Scientist: What is the target, and where does the binder sit on it?

Colleague: It is a DUF4258 domain-containing protein from Chloroflexota. The binder, a nanobody, covers a helix and the neighbouring strands and loops. All structures and binding effects here are computed predictions, so experiments might show something different.

Scientist: The target sequence is: MPADRRIVFTEYARMRMHQRDIGEGEARVALAASSSRHRRRKDGRSEVTERFGRRTLLVVYRYGGQTITVINAMWK

The starting nanobody, numbered sequentially rather than by an antibody scheme, is: QVQLVESGGGLVQAGGSLRLSCAASGRTSGISAMAWFRQAPGKEREFVAAVFRNGSTKYADSVKGRFTISRDNAKNTVFLQMNSLKPEDTAVYYCAALDSSLVSTVSYIFTYWGQGTQVTVSS

Backbone model:
Amino acid sequence: MPADRRIVFTEYARMRMHQRDIGEGEARVALAASSSRHRRRKDGRSEVTERFGRRTLLVVYRYGGQTITVINAMWK
Amino acid sequence: QVQLVESGGGLVQAGGSLRLSCAASGRTSGISAMAWFRQAPGKEREFVAAVFRNGSTKYADSVKGRFTISRDNAKNTVFLQMNSLKPEDTAVYYCAALDSSLVSTVSYIFTYWGQGTQVTVSS
Repeated sequence: MPADRRIVFTEYARMRMHQRDIGEGEARVALAASSSRHRRRKDGRSEVTERFGRRTLLVVYRYGGQTITVINAMWK
Repeated sequence: QVQLVESGGGLVQAGGSLRLSCAASGRTSGISAMAWFRQAPGKEREFVAAVFRNGSTKYADSVKGRFTISRDNAKNTVFLQMNSLKPEDTAVYYCAALDSSLVSTVSYIFTYWGQGTQVTVSS
């Protein structure tokens, strides 16, 4: 994921991240890592998973233009 | 508001080691994470390693076990110890910092970027 992309968090994503004790920095690192596991879903959204210690972060996003919109994030 | 200056790059034989440093100056109190990225010719800039304010770290799979990110207790300097270097590690290495106090205005992955330091690994 190129570092020059803009990242926007939806209000829903920010609320869920707060409730789940997920740092914005962790989500940004998960999106940025070129070796991260990105998948395209059938509904047109995308996911990435990244390990942080013994937990795995799942970030759900959509991609358009130069902007990544984070829709949700959760620990797996 | 924050300046990042990298140092420690150079030319090294495959299998060798280098230690990169990044000094942060200015209004650093809002920094929640510092990281290294790299960019090889013709490739996109890619994540290498990060250290978060709480001390946790994250590495790209391609460097795990070979690279170690650390920061000093003053939290204004981060280091990247690079061991067992390979020709594919050849790149310009950039230091980056995330300022969490600017949440509403941050539009890129990290807030501040250094000018980069060249690492060249010869086969």

How do they meet?

Colleague: The binder's CDR3 lies against target Ile7 and Arg28. Its CDR2 reaches from the target helix around Val29 to strand residues Glu50 through Phe52, while its framework covers target Ala32 and Ala33.

Scientist: What do V106T and T111H together do to affinity?

Colleague: They raise predicted affinity, and both enter the running best. In CDR3, Val106 only grazes target Ile7, whereas Thr106, similarly branched but polar, rests against target Arg6. Binder Thr111 has no steady contact, and His111 just brushes target Arg28. Packing also grows elsewhere, but neither change can take the credit alone.

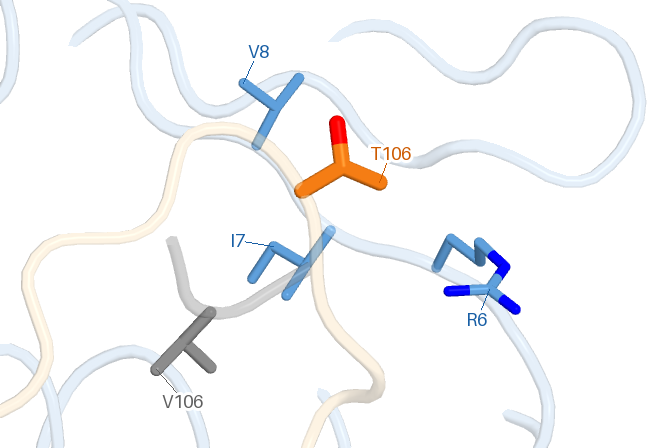
V106T near target Arg6, Ile7 and Val8, with the old binder laid onto the new pose, the old side chain gray, the new orange and target residues blue. Here and below, any dashes link polar atoms that lie close in one sampled model; the text goes by what most predictions agree on, which may be fewer bonds.

Scientist: Is binding lower or higher after T106S with H111N?

Colleague: It is predicted to be much lower, so the running best stays. Both CDR3 side chains shrink, and serine lacks a methyl group that may help threonine fit against target Arg6. That is only a guess, because this mutant cannot be placed reliably on the target.

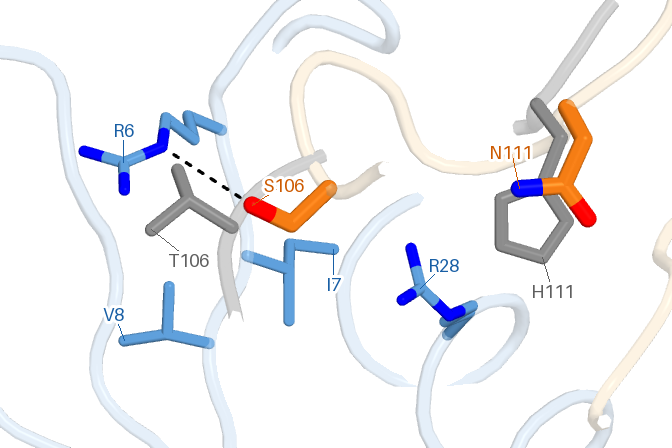
T106S and H111N, with target Arg6, Ile7, Val8 and Arg28.

Scientist: Is the mutant with S104K and Y108S a stronger or weaker binder?

Colleague: Far weaker in the model, and it is dropped. In CDR3, Tyr108 lies against target Asp4 and Arg6 and hydrogen-bonds through its backbone to target Arg28; Ser108 merely skims Asp4. Binder Lys104, like the serine before it, makes only glancing contact. The pose shifts, and binder Ser107 loses its hydrogen bonds to target Ile7 and Arg28. Either change could be responsible.

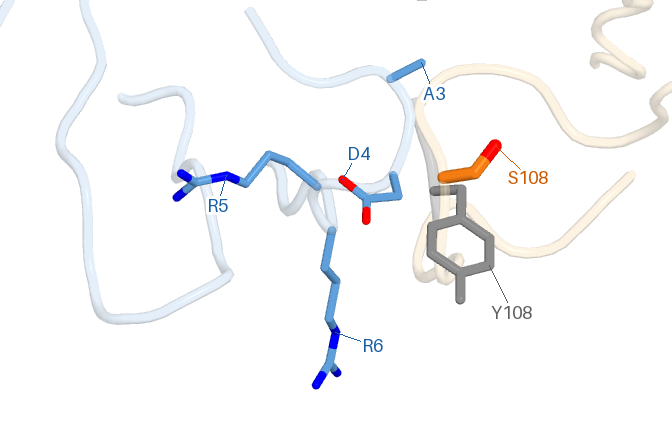
Y108S, with target Ala3, Asp4, Arg5 and Arg6.

Scientist: Does S104G compromise recognition of the target?

Colleague: No, predicted recognition improves, and the change is kept. In CDR3, Ser104 hardly reaches target Arg14, while Gly104 forms a backbone hydrogen bond to target Glu24, and binder Val103 settles against that glutamate too. Glycine allows backbone angles that other residues resist, which may let the loop approach the helix.

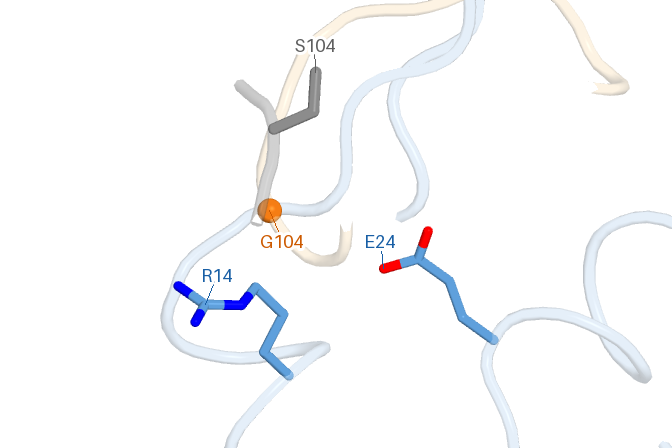
S104G, with target Arg14 and Glu24.

Scientist: What does the binder's A33D do to affinity?

Colleague: It raises computed affinity and joins the running best. This CDR1 alanine has no lasting contact, and the aspartate only grazes target Gly25. Elsewhere, binder Thr106 gains target Val8 and binder Ile109 gains target Met1, while some framework and CDR2 packing is lost. The benefit may be indirect, as the local contact does not explain it.

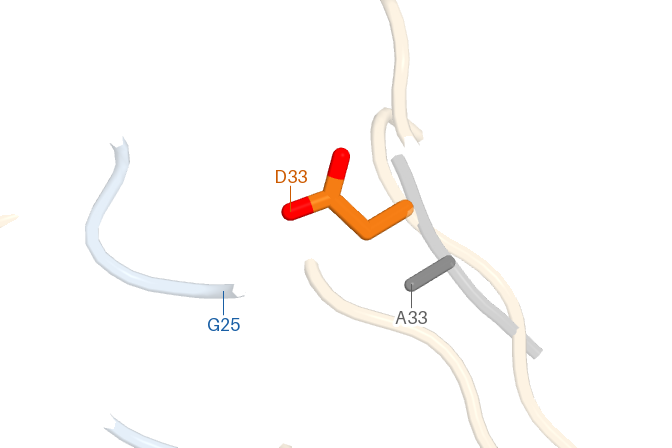
A33D, with target Gly25.

Scientist: Is binding lower or higher after F52Y in the binder?

Colleague: Lower, by prediction, so phenylalanine stays. Either ring at this CDR2 position sits against target Gly25, Glu26, Val29 and the target's own Phe52, so the contacts do not explain the difference. Perhaps the added hydroxyl is costly to bury in a partly nonpolar patch.

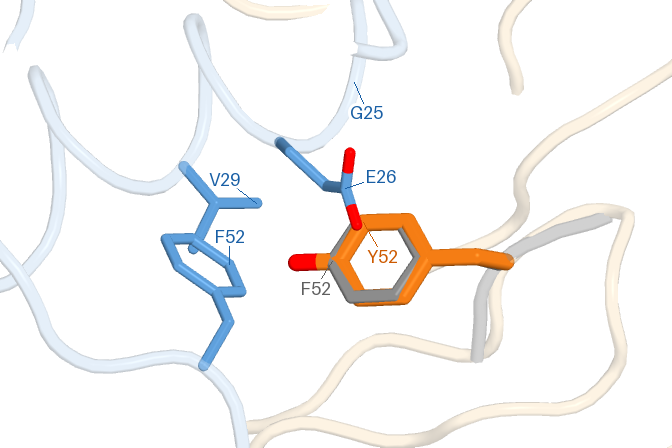
F52Y, with target Gly25, Glu26, Val29 and Phe52.

Scientist: Which word fits the L98D mutant's binding, stronger or weaker?

Colleague: Weaker, as modelled, and leucine is retained. Leu98 in CDR3 leans on target Arg28, and Asp98 forms a salt bridge with it instead. That sounds attractive, but binder Tyr108 loses its backbone hydrogen bond to the same arginine. The new charge pair may not repay that loss and the cost of stripping water from aspartate.

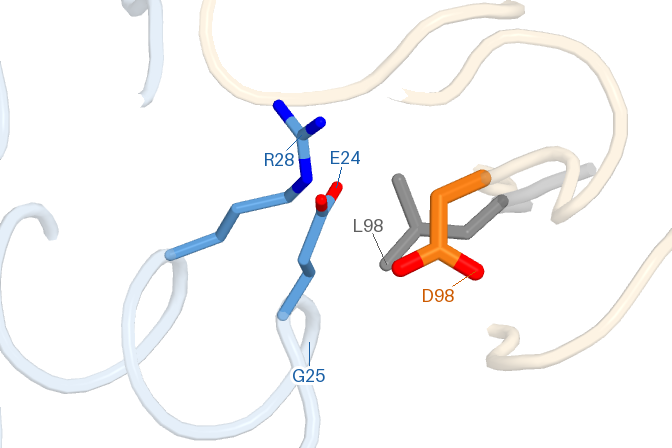
L98D, with target Glu24, Gly25 and Arg28.

Scientist: Does K58F compromise recognition?

Colleague: Yes, predicted recognition suffers, so lysine stays. Lys58 in CDR2 makes a salt bridge with target Glu50 and a hydrogen bond to the backbone of target Arg51. Phenylalanine adds packing against target Val29 and Ala33 but can make neither polar interaction, and those seem to be worth more.

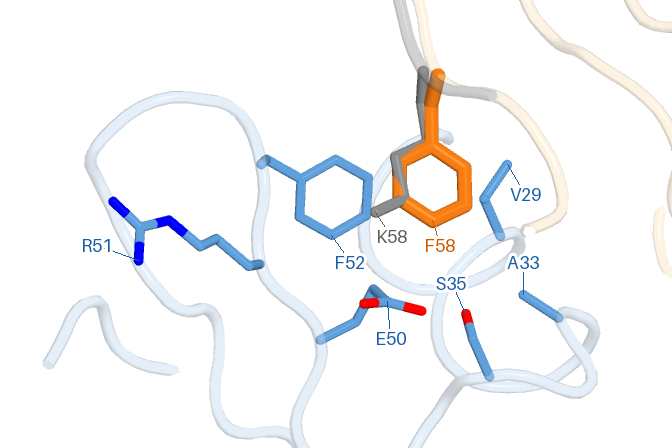
K58F, with target Val29, Ala33, Ser35, Glu50, Arg51 and Phe52.

Scientist: What happens to affinity with K58G and T106Q?

Colleague: It is predicted to fall sharply, and neither is kept. Gly58 gives up the lysine's CDR2 contacts, including the salt bridge. In CDR3, the longer Gln106 leaves target Arg6 and Val8 and only brushes target Ala3 through Arg5. The binder shifts, and its Ser107 loses its hydrogen bonds. The two changes' effects cannot be separated.

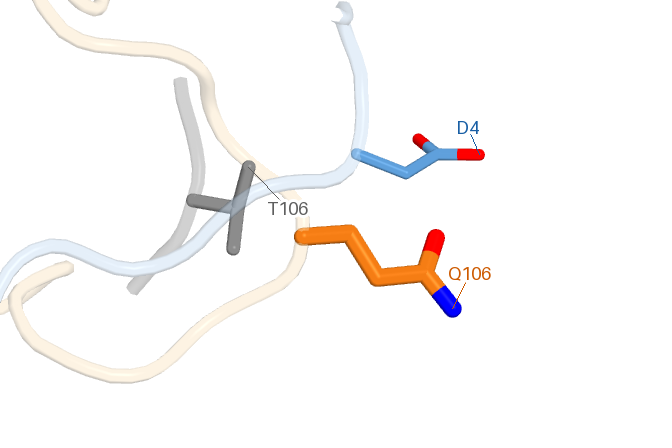
T106Q near target Asp4, with the old binder laid onto the new pose.

Scientist: Is binding lower or higher after V103P?

Colleague: Lower in the model, so the running best stands. Val103 in CDR3 rests against target Glu24, which proline scarcely reaches. Further along, binder Thr106 loses its packing and binder Ser107 its backbone bond to target Ile7. Proline's rigid ring may bend the loop out of register.

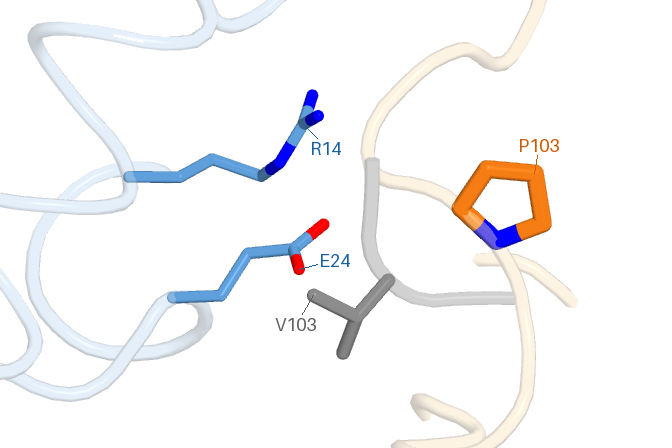
V103P, with target Arg14 and Glu24.

Scientist: And the V103S mutant, stronger or weaker?

Colleague: Stronger, by prediction, and it becomes the running best. At this CDR3 position, serine replaces valine's packing against target Glu24 with a hydrogen bond. A small hydroxyl-bearing side chain is probably a better partner for a carboxylate than either valine or proline.

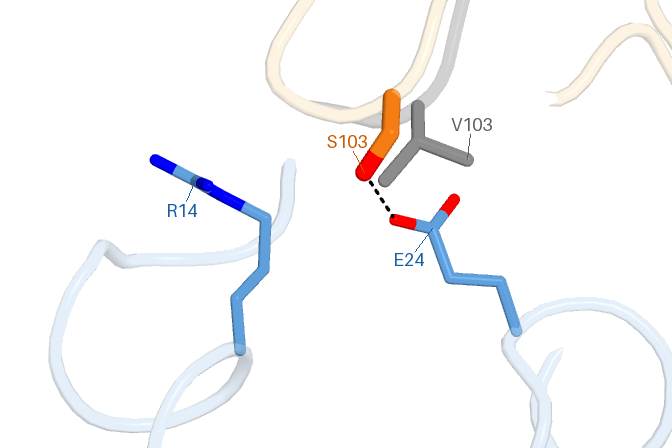
V103S, with target Arg14 and Glu24.

Scientist: Does F110L compromise recognition?

Colleague: Yes, computed recognition declines, and phenylalanine remains. Phe110 in CDR3 covers target Val29, whereas leucine loses that contact and only grazes target Arg28. New contacts elsewhere, including a salt bridge from binder Arg53 to target Asp21, apparently do not make up for the ring's nonpolar packing.

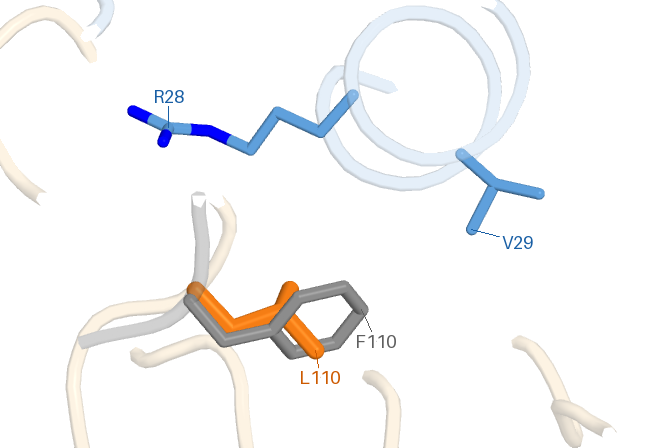
F110L, with target Arg28 and Val29.

Scientist: What does G104E do to affinity?

Colleague: It greatly reduces predicted affinity, so glycine stays. In the running best, this CDR3 glycine lightly touches target Val8, Arg14 and Glu24. Glutamate finds no steady partner, and binder Ser103 loses its hydrogen bond to target Glu24. Charge repulsion, reduced backbone freedom or both could be at work.

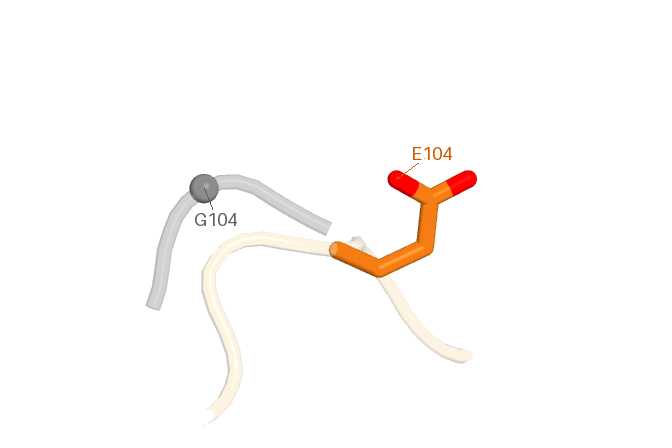
G104E, with the old binder laid onto the new pose and no target residue near enough to draw.

Scientist: Is binding lower or higher with L98Y and I109Y?

Colleague: Much lower, as modelled, and both CDR3 changes are dropped. Tyr98 adds a hydrogen bond to target Glu24, but Tyr109 loses isoleucine's packing against target Met1 and Arg28. Binder Tyr108 also loses its backbone bond to that arginine. The larger rings may crowd this area, though neither is tested alone.

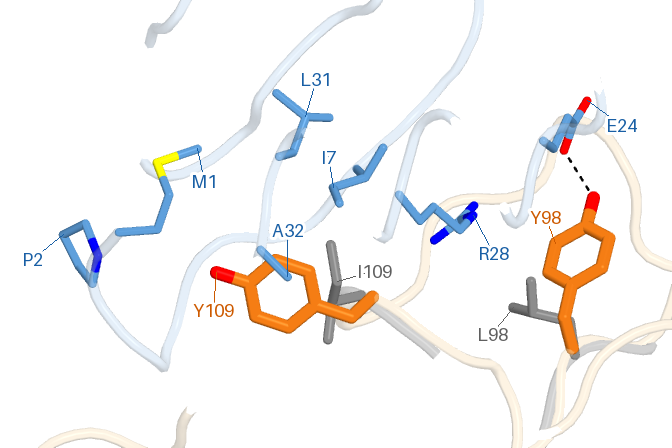
L98Y and I109Y, with target residues including Ile7, Glu24, Arg28 and Ala32.

Scientist: Stronger or weaker for the mutant combining F52Y and L98F?

Colleague: Far weaker, by prediction, so the running best is unchanged. In CDR2, Tyr52 keeps target Gly25 and Glu26 but loses target Val29 and Phe52. In CDR3, Phe98 keeps target Arg28 and adds Glu24. F52Y alone is unfavourable in an earlier design, so it plausibly contributes, but the share due to L98F is uncertain.

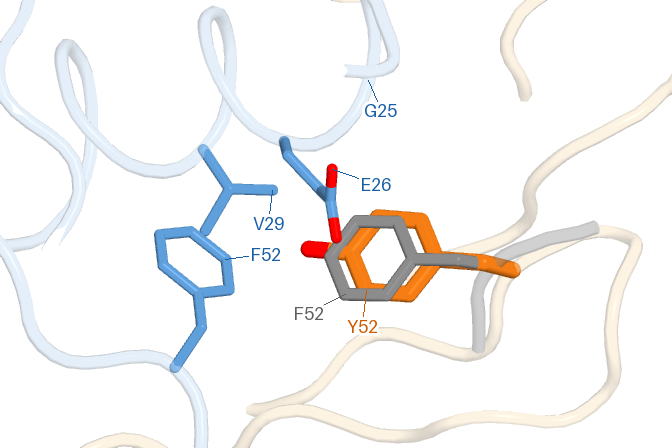
F52Y, with target Gly25, Glu26, Val29 and Phe52.

Scientist: Does S107N compromise recognition?

Colleague: Yes, recognition is expected to weaken, and serine is retained. Both residues pair the CDR3 backbone with that of target Ile7, but only serine also hydrogen-bonds to target Arg28. Asparagine is polar too, yet its longer side chain probably has the wrong geometry for that bond.

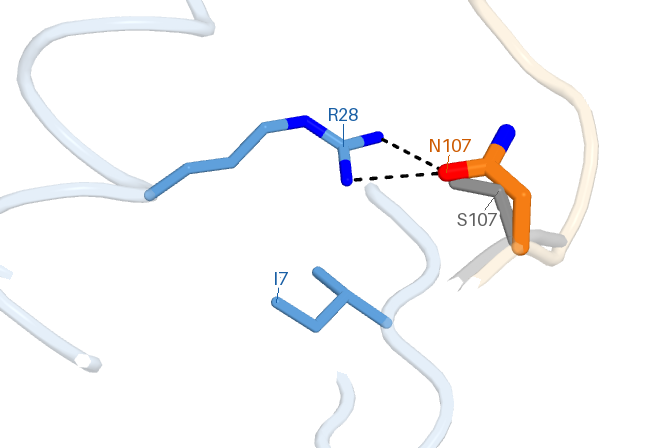
S107N, with target Ile7 and Arg28.

Scientist: What do T106D and H111E do to affinity?

Colleague: They cut modelled affinity steeply, and neither is carried forward. In CDR3, Asp106 trades threonine's packing against target Arg6 and Val8 for a salt bridge with Arg6, while Glu111 loses histidine's faint contact with target Arg28. Binder Phe37 and Ile109 also lose some packing. Whichever change matters more, the salt bridge does not rescue the pair.

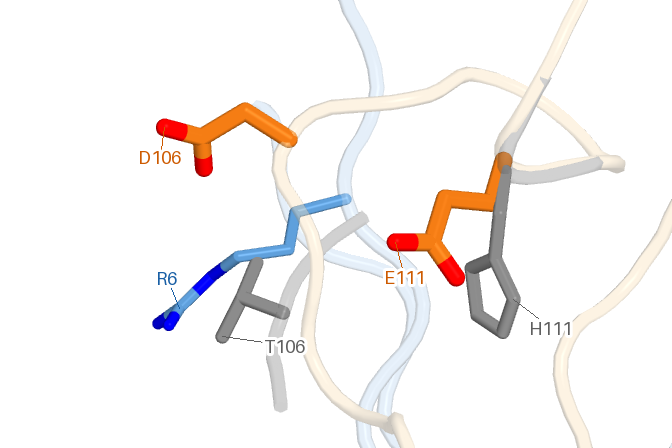
T106D and H111E, with target Arg6 and the old binder laid onto the new pose.

Scientist: Is binding lower or higher after S107K?

Colleague: Far lower in the prediction, so serine stays. Lys107 in CDR3 loses the bonds to target Ile7 and Arg28 and only skims target Asp4 through Arg6. Binder Thr106 takes over those bonds, suggesting that the loop slips by a residue. A long, positive side chain probably fits poorly beside the target's arginines.

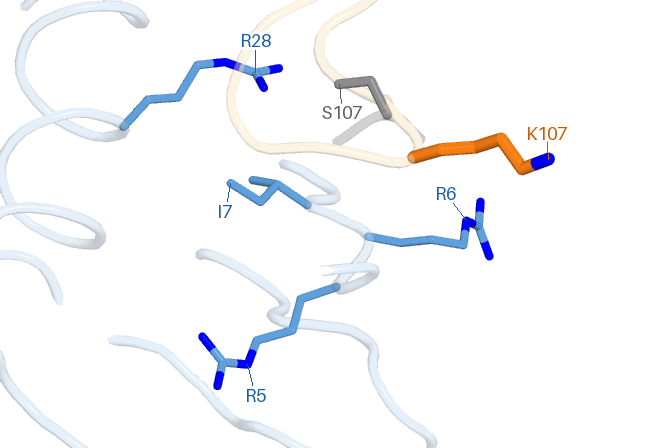
S107K, with target Arg5, Arg6, Ile7 and Arg28.

Scientist: Which design is best overall?

Colleague: The one carrying A33D, V103S, S104G, V106T and T111H. It is predicted to bind far better than the start, with a confidently modelled interface. Its sequence is: QVQLVESGGGLVQAGGSLRLSCAASGRTSGISDMAWFRQAPGKEREFVAAVFRNGSTKYADSVKGRFTISRDNAKNTVFLQMNSLKPEDTAVYYCAALDSSLSGTTSYIFHYWGQGTQVTVSS

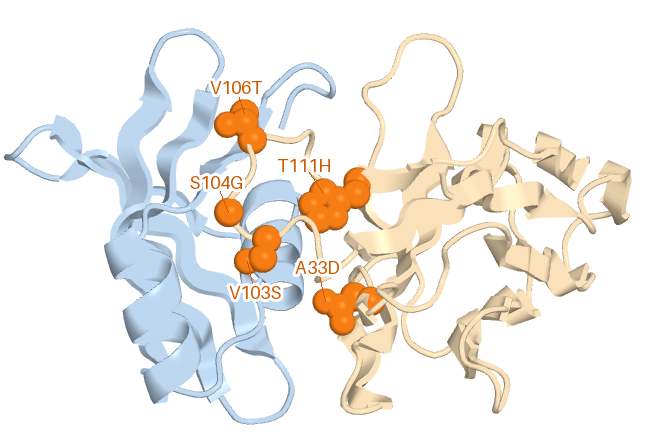
The whole final complex, with the target pale blue, the binder pale orange and side chains that differ from the start as orange spheres.

Scientist: So what does this target want from a binder?

Colleague: The predictions favor a CDR3 that pairs with the backbone of target Ile7 and surrounds target Arg28. On the binder, that means a small hydroxyl at Ser107, aliphatic packing from Leu98 and Ile109, and Thr106 and Tyr108 against target Arg6, although positions 106, 108 and 109 are only changed in pairs. Near target Glu24, they favor a small hydrogen-bond donor at binder position 103 and glycine at 104.

They also favor binder Phe52 and Phe110 over target Val29, and positively charged binder Lys58 beside target Glu50. Binder Asp33 helps for unclear reasons, and framework Phe37 and Phe47 supply packing that no mutant tests.

They argue against proline at binder position 103, glutamate at 104, longer side chains at 107, tyrosine at 52 and, less certainly, rings at 98 and 109. A new salt bridge or extra packing tends not to pay when it displaces the hydrogen bonds already holding the loops to the target.